Changing a nanobody against the Glc operon activator

The target is the GntR-type helix-turn-helix domain of the Glc operon transcriptional activator from Escherichia coli O6:H1: RPICEVVAESIERLIIDGVLKVGQPLPSERRLCEKLGFSRSALREGLTVLRGRGIIETAQGRDSRVARL

The starting binder is a nanobody: QVQLVESGGGLVQAGGSLRLSCAASGFTSKFGNMGWYRQAPGKQRELVAAILNDVGTNYGDSVKGRFTISRGNAKNTVYLQMNSLSVEDTAVYYCARIDLSLLGDLDDDDYDYWGQGTQVTVSS

A model of the two together, with the target as the first chain:
């Protein structure tokens, strides 16, 4: 499986389980890498997948947050 | 009580293989990753391999294709198969369980659990 899909599914599962809540800013890339065990590049690819699916969105000022759905 | 028990380290010739084991007990939270990290003298601790809950596996770049992480039947034991070892793999290897339940909180209280480490030494 591509690592970007593993990353995306990991984060989506945390949203589904309520660890990350809808409307909440995402933790920093550093914290996500540290806690989930992703490289910076793998994380960014996975976040791109999540944005493409509408699961996260970039807020004004480039912060990412959990979208509705 | 939470415990992580590592085994399988030792001295091995370059090109050889080792299998590390980590048995974990006492955990009640389902929101966690298990994995292996290593620290060579004078270097920062780095990710070797992690099992990402029920999603998949992730590897550090320097070990991809040579190391394999797997979970035992009871899901409370993880293994690290290390093949094609070189002297650059010499380090103390730590088993870790990373609690994800507070990931979304601003509070940085750390519920991460670490084993005592097992030495792996690769000779030429």
């Amino acid at each position: 499986r591509p690592i970007c899909e593993v990353v995306a599914e990991s984060i989506e599962r945390l949203i589904i389980d309520g660890v990350l809540k809808v409307g909440q800013p995402l933790p920093s890339e550093r914290r996500l890498c540290e806690k989930l065990g992703f490289s910076r590049s793998a994380l960014r690819e996975g976040l791109t997948v999540l944005r493409g699916r509408g699961i996260i969105e970039t807020a004004q000022g480039r912060d990412s947050r959990v979208a509705r759905l | 009580q939470v415990q992580l028990v590592e085994s399988g380290g030792g001295l091995v010739q370059a090109g050889g293989s080792l299998r590390l084991s980590c048995a974990a007990s006492g955990f009640t939270s389902k929101f966690g990753n298990m994995g292996w990290y290593r620290q060579a003298p004078g270097k920062q601790r780095e990710l070797v391999a992690a099992i990402l809950n029920d999603v998949g596996t992730n590897y550090g770049d320097s070990v991809k294709g040579r190391f394999t992480i797997s979970r035992g039947n009871a899901k409370n034991t993880v293994y690290l198969q290390m093949n094609s070892l070189s002297v650059e793999d010499t380090a103390v290897y730590y088993c870790a369980r990373i609690d994800l339940s507070l990931l979304g909180d601003l509070d940085d209280d750390d519920y991460d659990y670490w084993g005592q480490g097992t030495q792996v030494t690769v000779s030429s």

The site offers hydrophobic target residues, including V6, L14, L36 and F38, alongside positively charged R31 and K35. The binder's CDR2 loop covers target V6 and F38, while CDR3 brings L100 to target L14 and L36 and aspartates to the two charges.

Numbering is sequential along each chain, and residues are the binder's unless assigned to the target. All structures and outcomes here are computed, and none has been checked by experiment.

What does L52T+L103Y do, when L52 rests on target F38 and L103 on target P27, R31, L32 and K35? It is predicted to impair binding, so the start remains the running best. No reliable pose emerges; threonine may be too polar, or tyrosine too bulky.

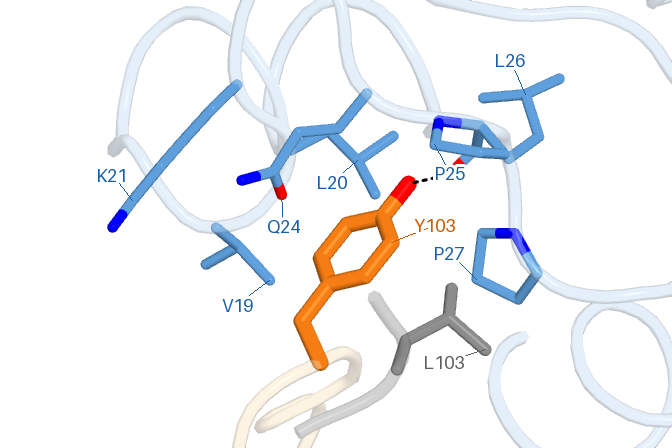
L103Y near target V19 and P27, with the old binder overlaid on the new pose (old side chain gray, new orange, target blue). Each close-up shows one of several predicted models, with close polar atoms joined by dashes; the description keeps to bonds found in a majority of the models.

How about L103I+L106E, reshaping that same L103 and charging a position with no steady contact? Binding is predicted to improve, and this becomes the running best. I103 meets target L14, K35 and L36, keeping the backbone hydrogen bond to target R31, while E106 hydrogen-bonds to target S28. Either change could be responsible.

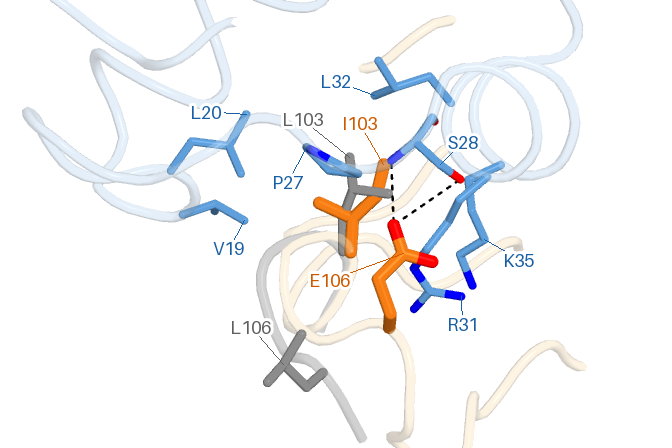
L103I+L106E beside target S28, R31 and K35.

What follows from F31I+N33T+L52I+D54G? F31 lies against target D17 and V19, N33 grazes target K35 and L36, L52 meets target F38, and D54 has no steady partner. By the model, binding becomes more likely, and all four swaps carry forward. I31 keeps target V19, I52 keeps target F38, T33 has no steady contact, and G54 brushes target R13. These contacts do not explain the gain.

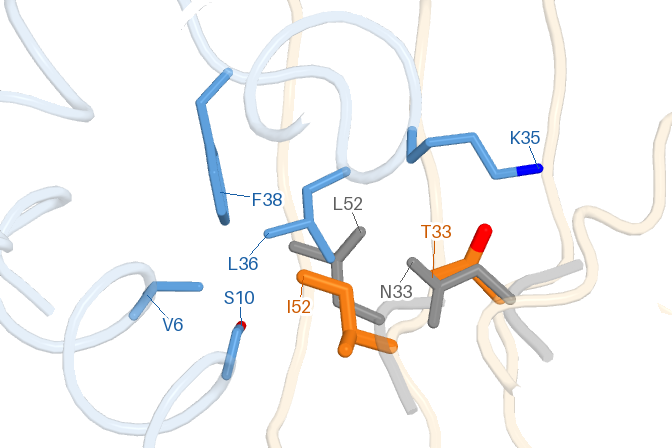
L52I and N33T near target K35, L36 and F38.

What comes of G32D+S101R+G104T, given that G32 has no steady partner, S101 grazes target V19, and G104 skims target L20, Q24 and P27? Predicted binding is about the same, so the swaps are dropped. T104 settles against target P27, but D32 and R101 gain no partners, which may be why so little changes.

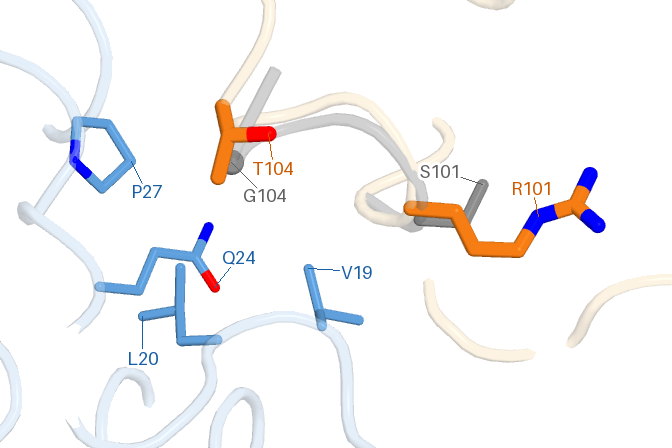
G104T and S101R beside target V19, Q24 and P27.

And S101R alone, replacing the serine at the edge of target V19? This step is predicted to impair binding and is not kept. Arginine also only grazes that valine, so the loss has no evident structural cause.

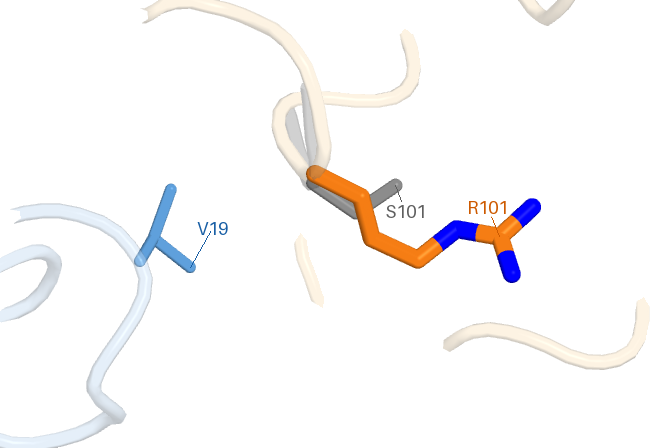
S101R next to target V19.

What of S101M+I103E+D107Q, where I103 lies against target L14 and K35, and S101 and D107 brush target V19 and R31, respectively? By the model, this design is far less likely to bind, and it is discarded. There is no dependable pose. Putting a charge against a hydrophobic patch is a plausible cost, though I103E is not tested alone.

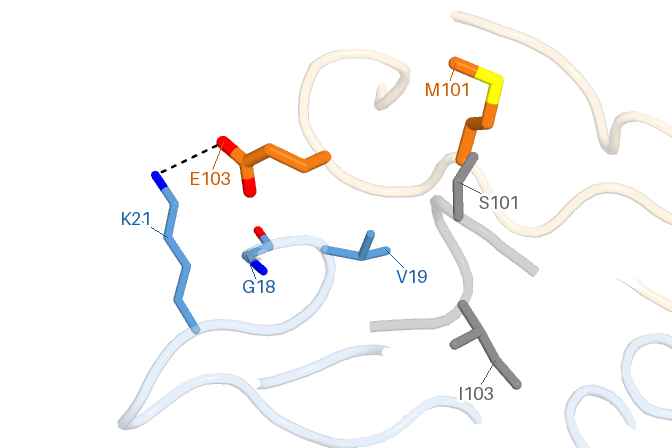
I103E and S101M near target G18, V19 and K21, with the old binder overlaid on the new pose.

Where does I31F+I52L+I98G+G104V lead? I31, I52 and I98 touch target V19, F38 and K35, respectively, and G104 skims the surface around target P27. Binding is predicted to be greatly impaired, and the running best stands. With no trustworthy pose, one can only suspect lost packing at 98 or a loop strained by valine at 104.

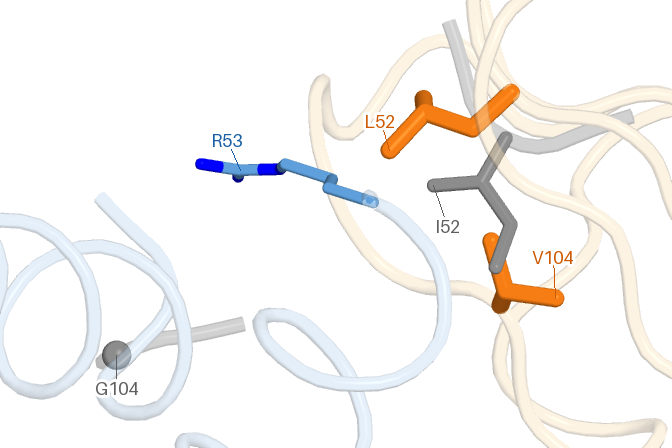
I52L and G104V with target R53, the old binder overlaid on the new pose.

What happens with G32D+M34S+S101R, when G32 and M34 lack steady contacts and S101 only grazes target V19? The step is predicted to improve binding and becomes the running best. The swapped residues gain no partners, but T33 hydrogen-bonds to the backbone of target K35 and N58 reaches target I3, while L47 and D105 lose contacts. CDR1 may have settled differently. Since S101R alone was unfavorable, its companions seem to matter.

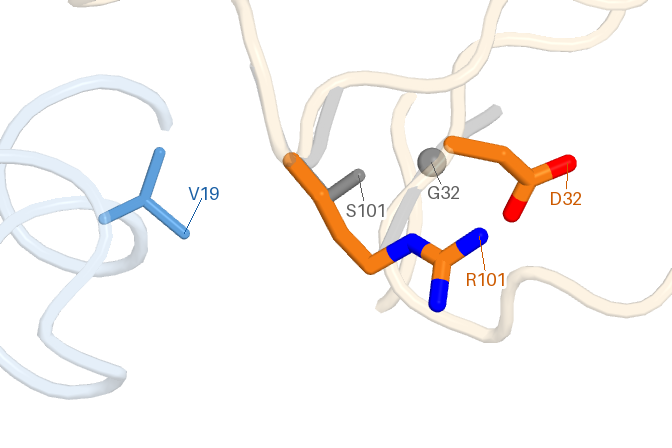
S101R and G32D with target V19.

What about L102R, when L102 holds target R31 only through a backbone hydrogen bond? By the model, the design is more likely to bind, and R102 is kept. That bond persists, and D105 regains its own backbone bond to target R31. Arginine may suit an exposed position better than leucine, helping the loop sit well.

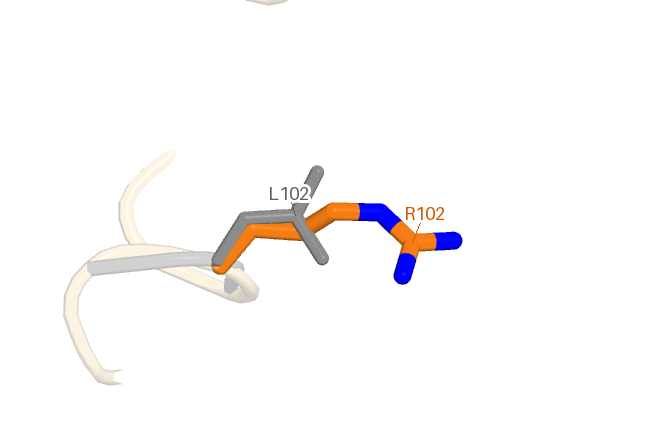
L102R, with no target residue close enough to draw.

What does D32G+I103L+G104V+E106L bring? D32 and E106 have no steady partners at this point, I103 rests on target L14, K35 and L36, and G104 skims target P27 and its neighbors. The step is predicted to impair binding severely and is dropped. No pose is reliable enough to show why, though three nearby swaps could reshape CDR3.

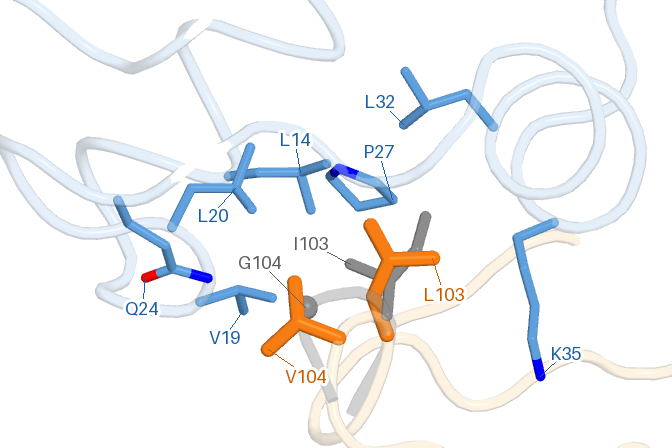
I103L and G104V near target L14, P27 and K35.

How does V55W+T57I+D105R+D108E fare? V55 covers target V6, E9, S10 and R13 and makes a backbone bond to target R1, while T57 brushes target V6. D105 bonds to target R31, which D108 grazes. Predicted binding hardly moves, and nothing is kept. W55 covers the same helix, the backbone bonds from 55 and 105 vanish, and D110 gains a salt bridge to target R31. Gains may offset losses.

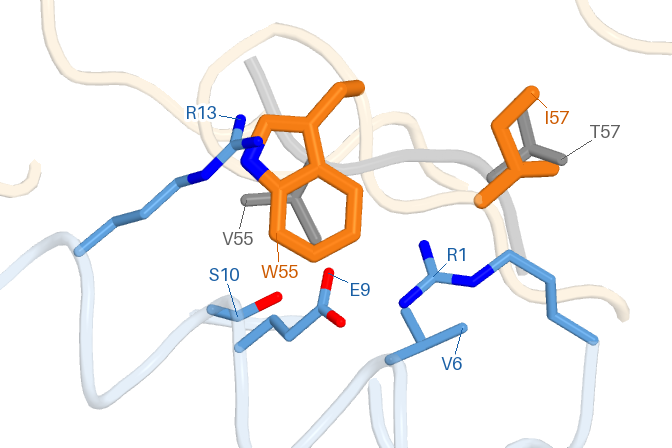
V55W and T57I beside target V6, E9, S10 and R13.

And I52V+G54N+N58M? I52 meets target F38, G54 grazes target E9 and R13, and N58 touches target I3 and F38 while bonding to the backbone of target G37. The model finds binding about as likely, and the running best stays. M58 keeps the packing without the bond, N54 has no steady partner, and V52 adds target L36, perhaps an even trade.

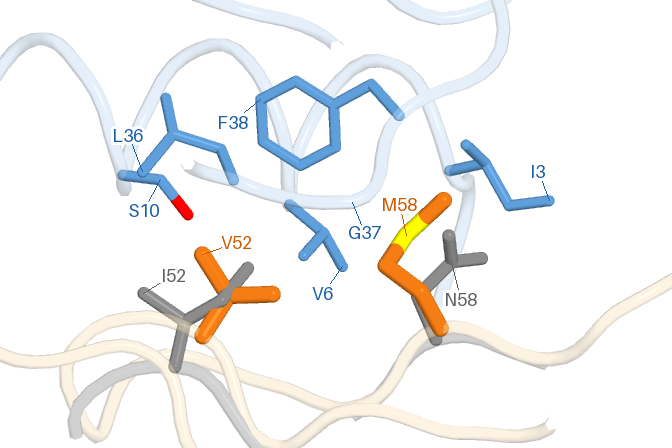
N58M and I52V near target I3, L36, G37 and F38.

What does I103L do alone, where isoleucine lies against target L14, K35 and L36? Predicted binding is essentially unchanged, and I103 remains. Leucine keeps target K35 but trades the two target leucines for P27, while I52 picks up target L36. Either aliphatic shape seems tolerable here.

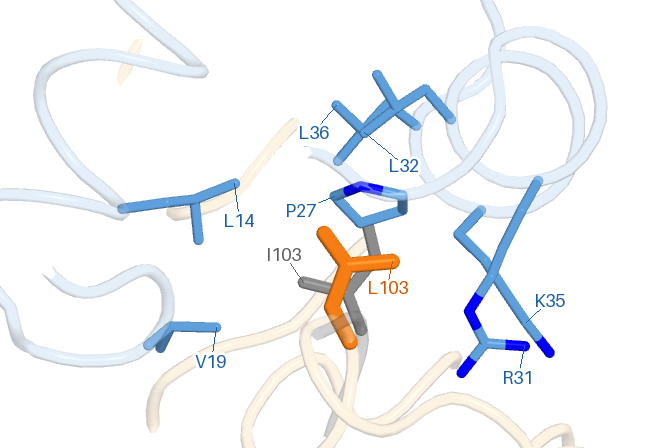
I103L among target L14, P27, K35 and L36.

How about I52L+I103L, which also alters the isoleucine on target F38? The pair is predicted to impair binding and is set aside. L52 touches target V6, G37 and F38, and L103 meets target P27, R31, K35 and L36, but N58 loses target F38 and R102 loses its backbone bond. Small disturbances in two loops may add up.

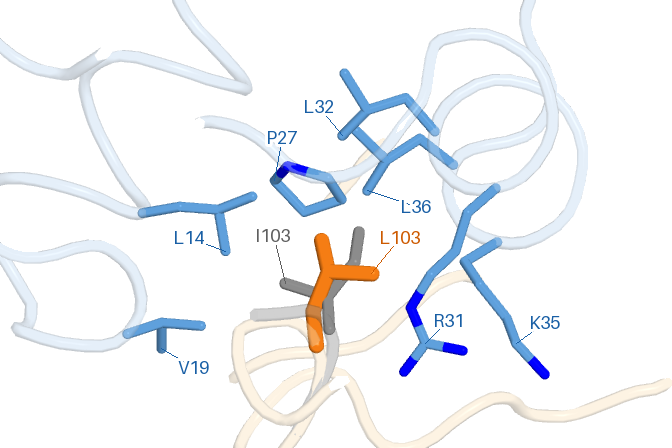
I103L beside target P27, R31, K35 and L36.

Where does I52V+R102G lead, with I52 on target F38 and the R102 backbone bonded to target R31? Binding becomes less likely, by the model, and neither swap stays. V52 adds target S10 and L36, and G102 keeps the bond, but V55 loses its bond to target R1. Glycine may make CDR3 too flexible, though its effect is not isolated.

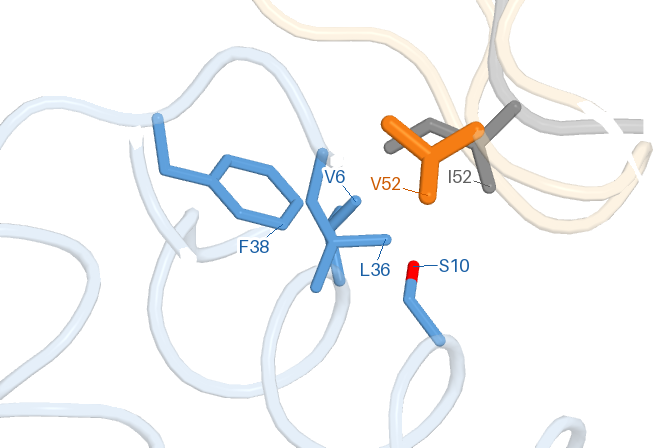
I52V near target S10, L36 and F38.

What follows from N58T+L100F, when N58 engages target I3, G37 and F38, and L100 sits on target L14, K35 and L36? Binding is predicted to suffer greatly, so the running best holds. No dependable pose results. The ring may crowd the patch, or threonine may fail to reach target G37.

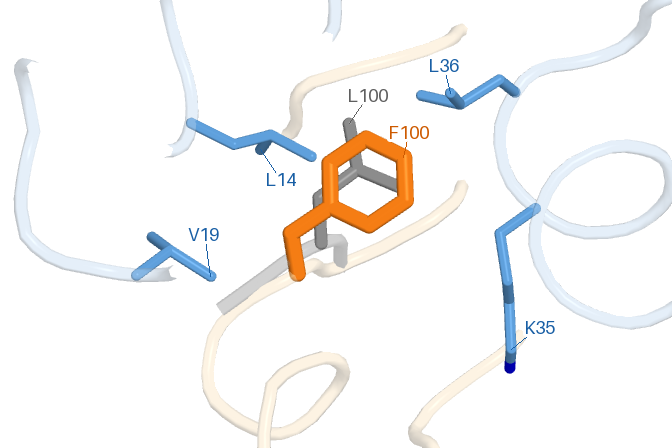
L100F with target L14, V19, K35 and L36.

And I52L alone, at the contact with target F38? Modelled binding stays about level, and I52 is retained. Leucine meets the same ring, which may be enough, even though V55 and N58 shed some contacts.

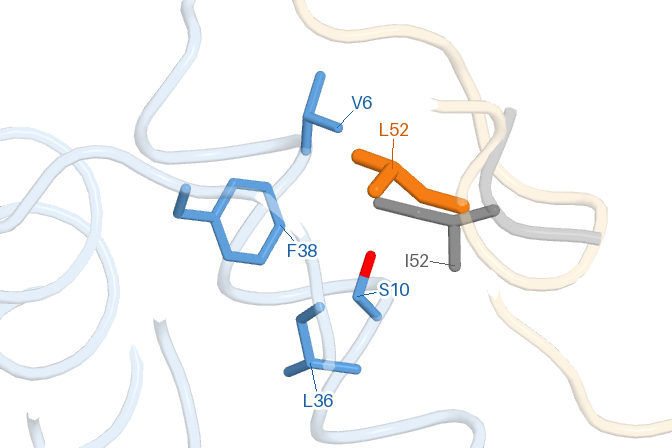
I52L near target V6, L36 and F38.

What happens with D32G+I103L+G104V, where D32 has no steady partner, I103 covers target L14, K35 and L36, and G104 grazes target P27? The step is predicted to impair binding and is not kept. L103 shifts to target V19, P27, L32 and K35, V104 rests on target P27, and T33 loses its bond to target K35, a possible cost. The loss is milder than with E106L included, suggesting that E106 helps even without a steady contact.

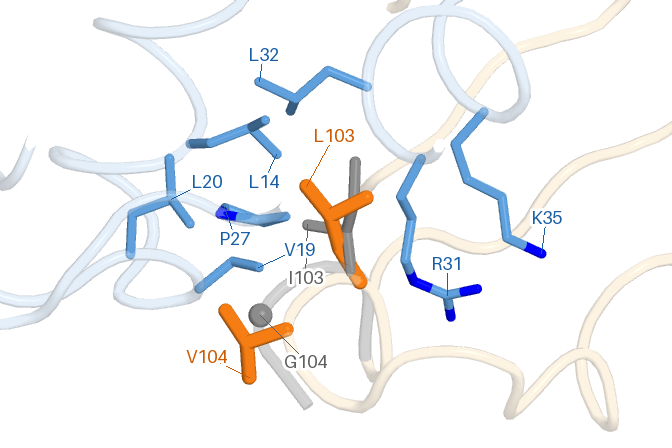
I103L and G104V near target V19, P27, L32 and K35.

The overall best is the design reached with L102R: QVQLVESGGGLVQAGGSLRLSCAASGFTSKIDTSGWYRQAPGKQRELVAAIINGVGTNYGDSVKGRFTISRGNAKNTVYLQMNSLSVEDTAVYYCARIDLRRIGDEDDDDYDYWGQGTQVTVSS

It carries F31I+G32D+N33T+M34S+L52I+D54G+S101R+L102R+L103I+L106E. By the model, it is far more likely to bind than the start, though its predicted interface is only moderately confident.

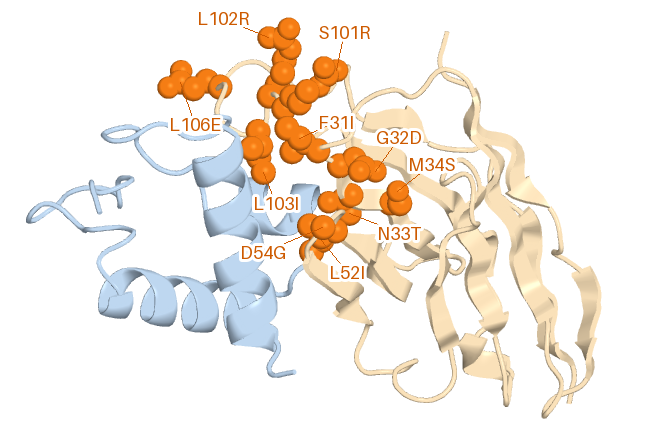
The final complex, with the target pale blue, the binder pale orange and the changed side chains as orange spheres.

What does this target want from a binder? The predictions favor aliphatic side chains at 98, 100 and 103 over the patch formed by target L14, K35 and L36, another at 52 against target F38, and hydrophobic cover from 55 near target V6. Around that core, they favor hydrogen bonds from T33 and N58 to the target's backbone, CDR3 backbone bonds to target R31, and acidic D109 and D112 opposite target R31 and K35. Arginine is preferred to leucine at 102, and apparently glutamate to leucine at 106.

They disfavor designs with tyrosine or glutamate at 103, phenylalanine at 100, glycine at 98 or 102, or valine at 104, although each of these came with other swaps and none can be blamed alone. Leucine is tolerated at either 52 or 103 in the final design, but is predicted to impair binding when placed at both.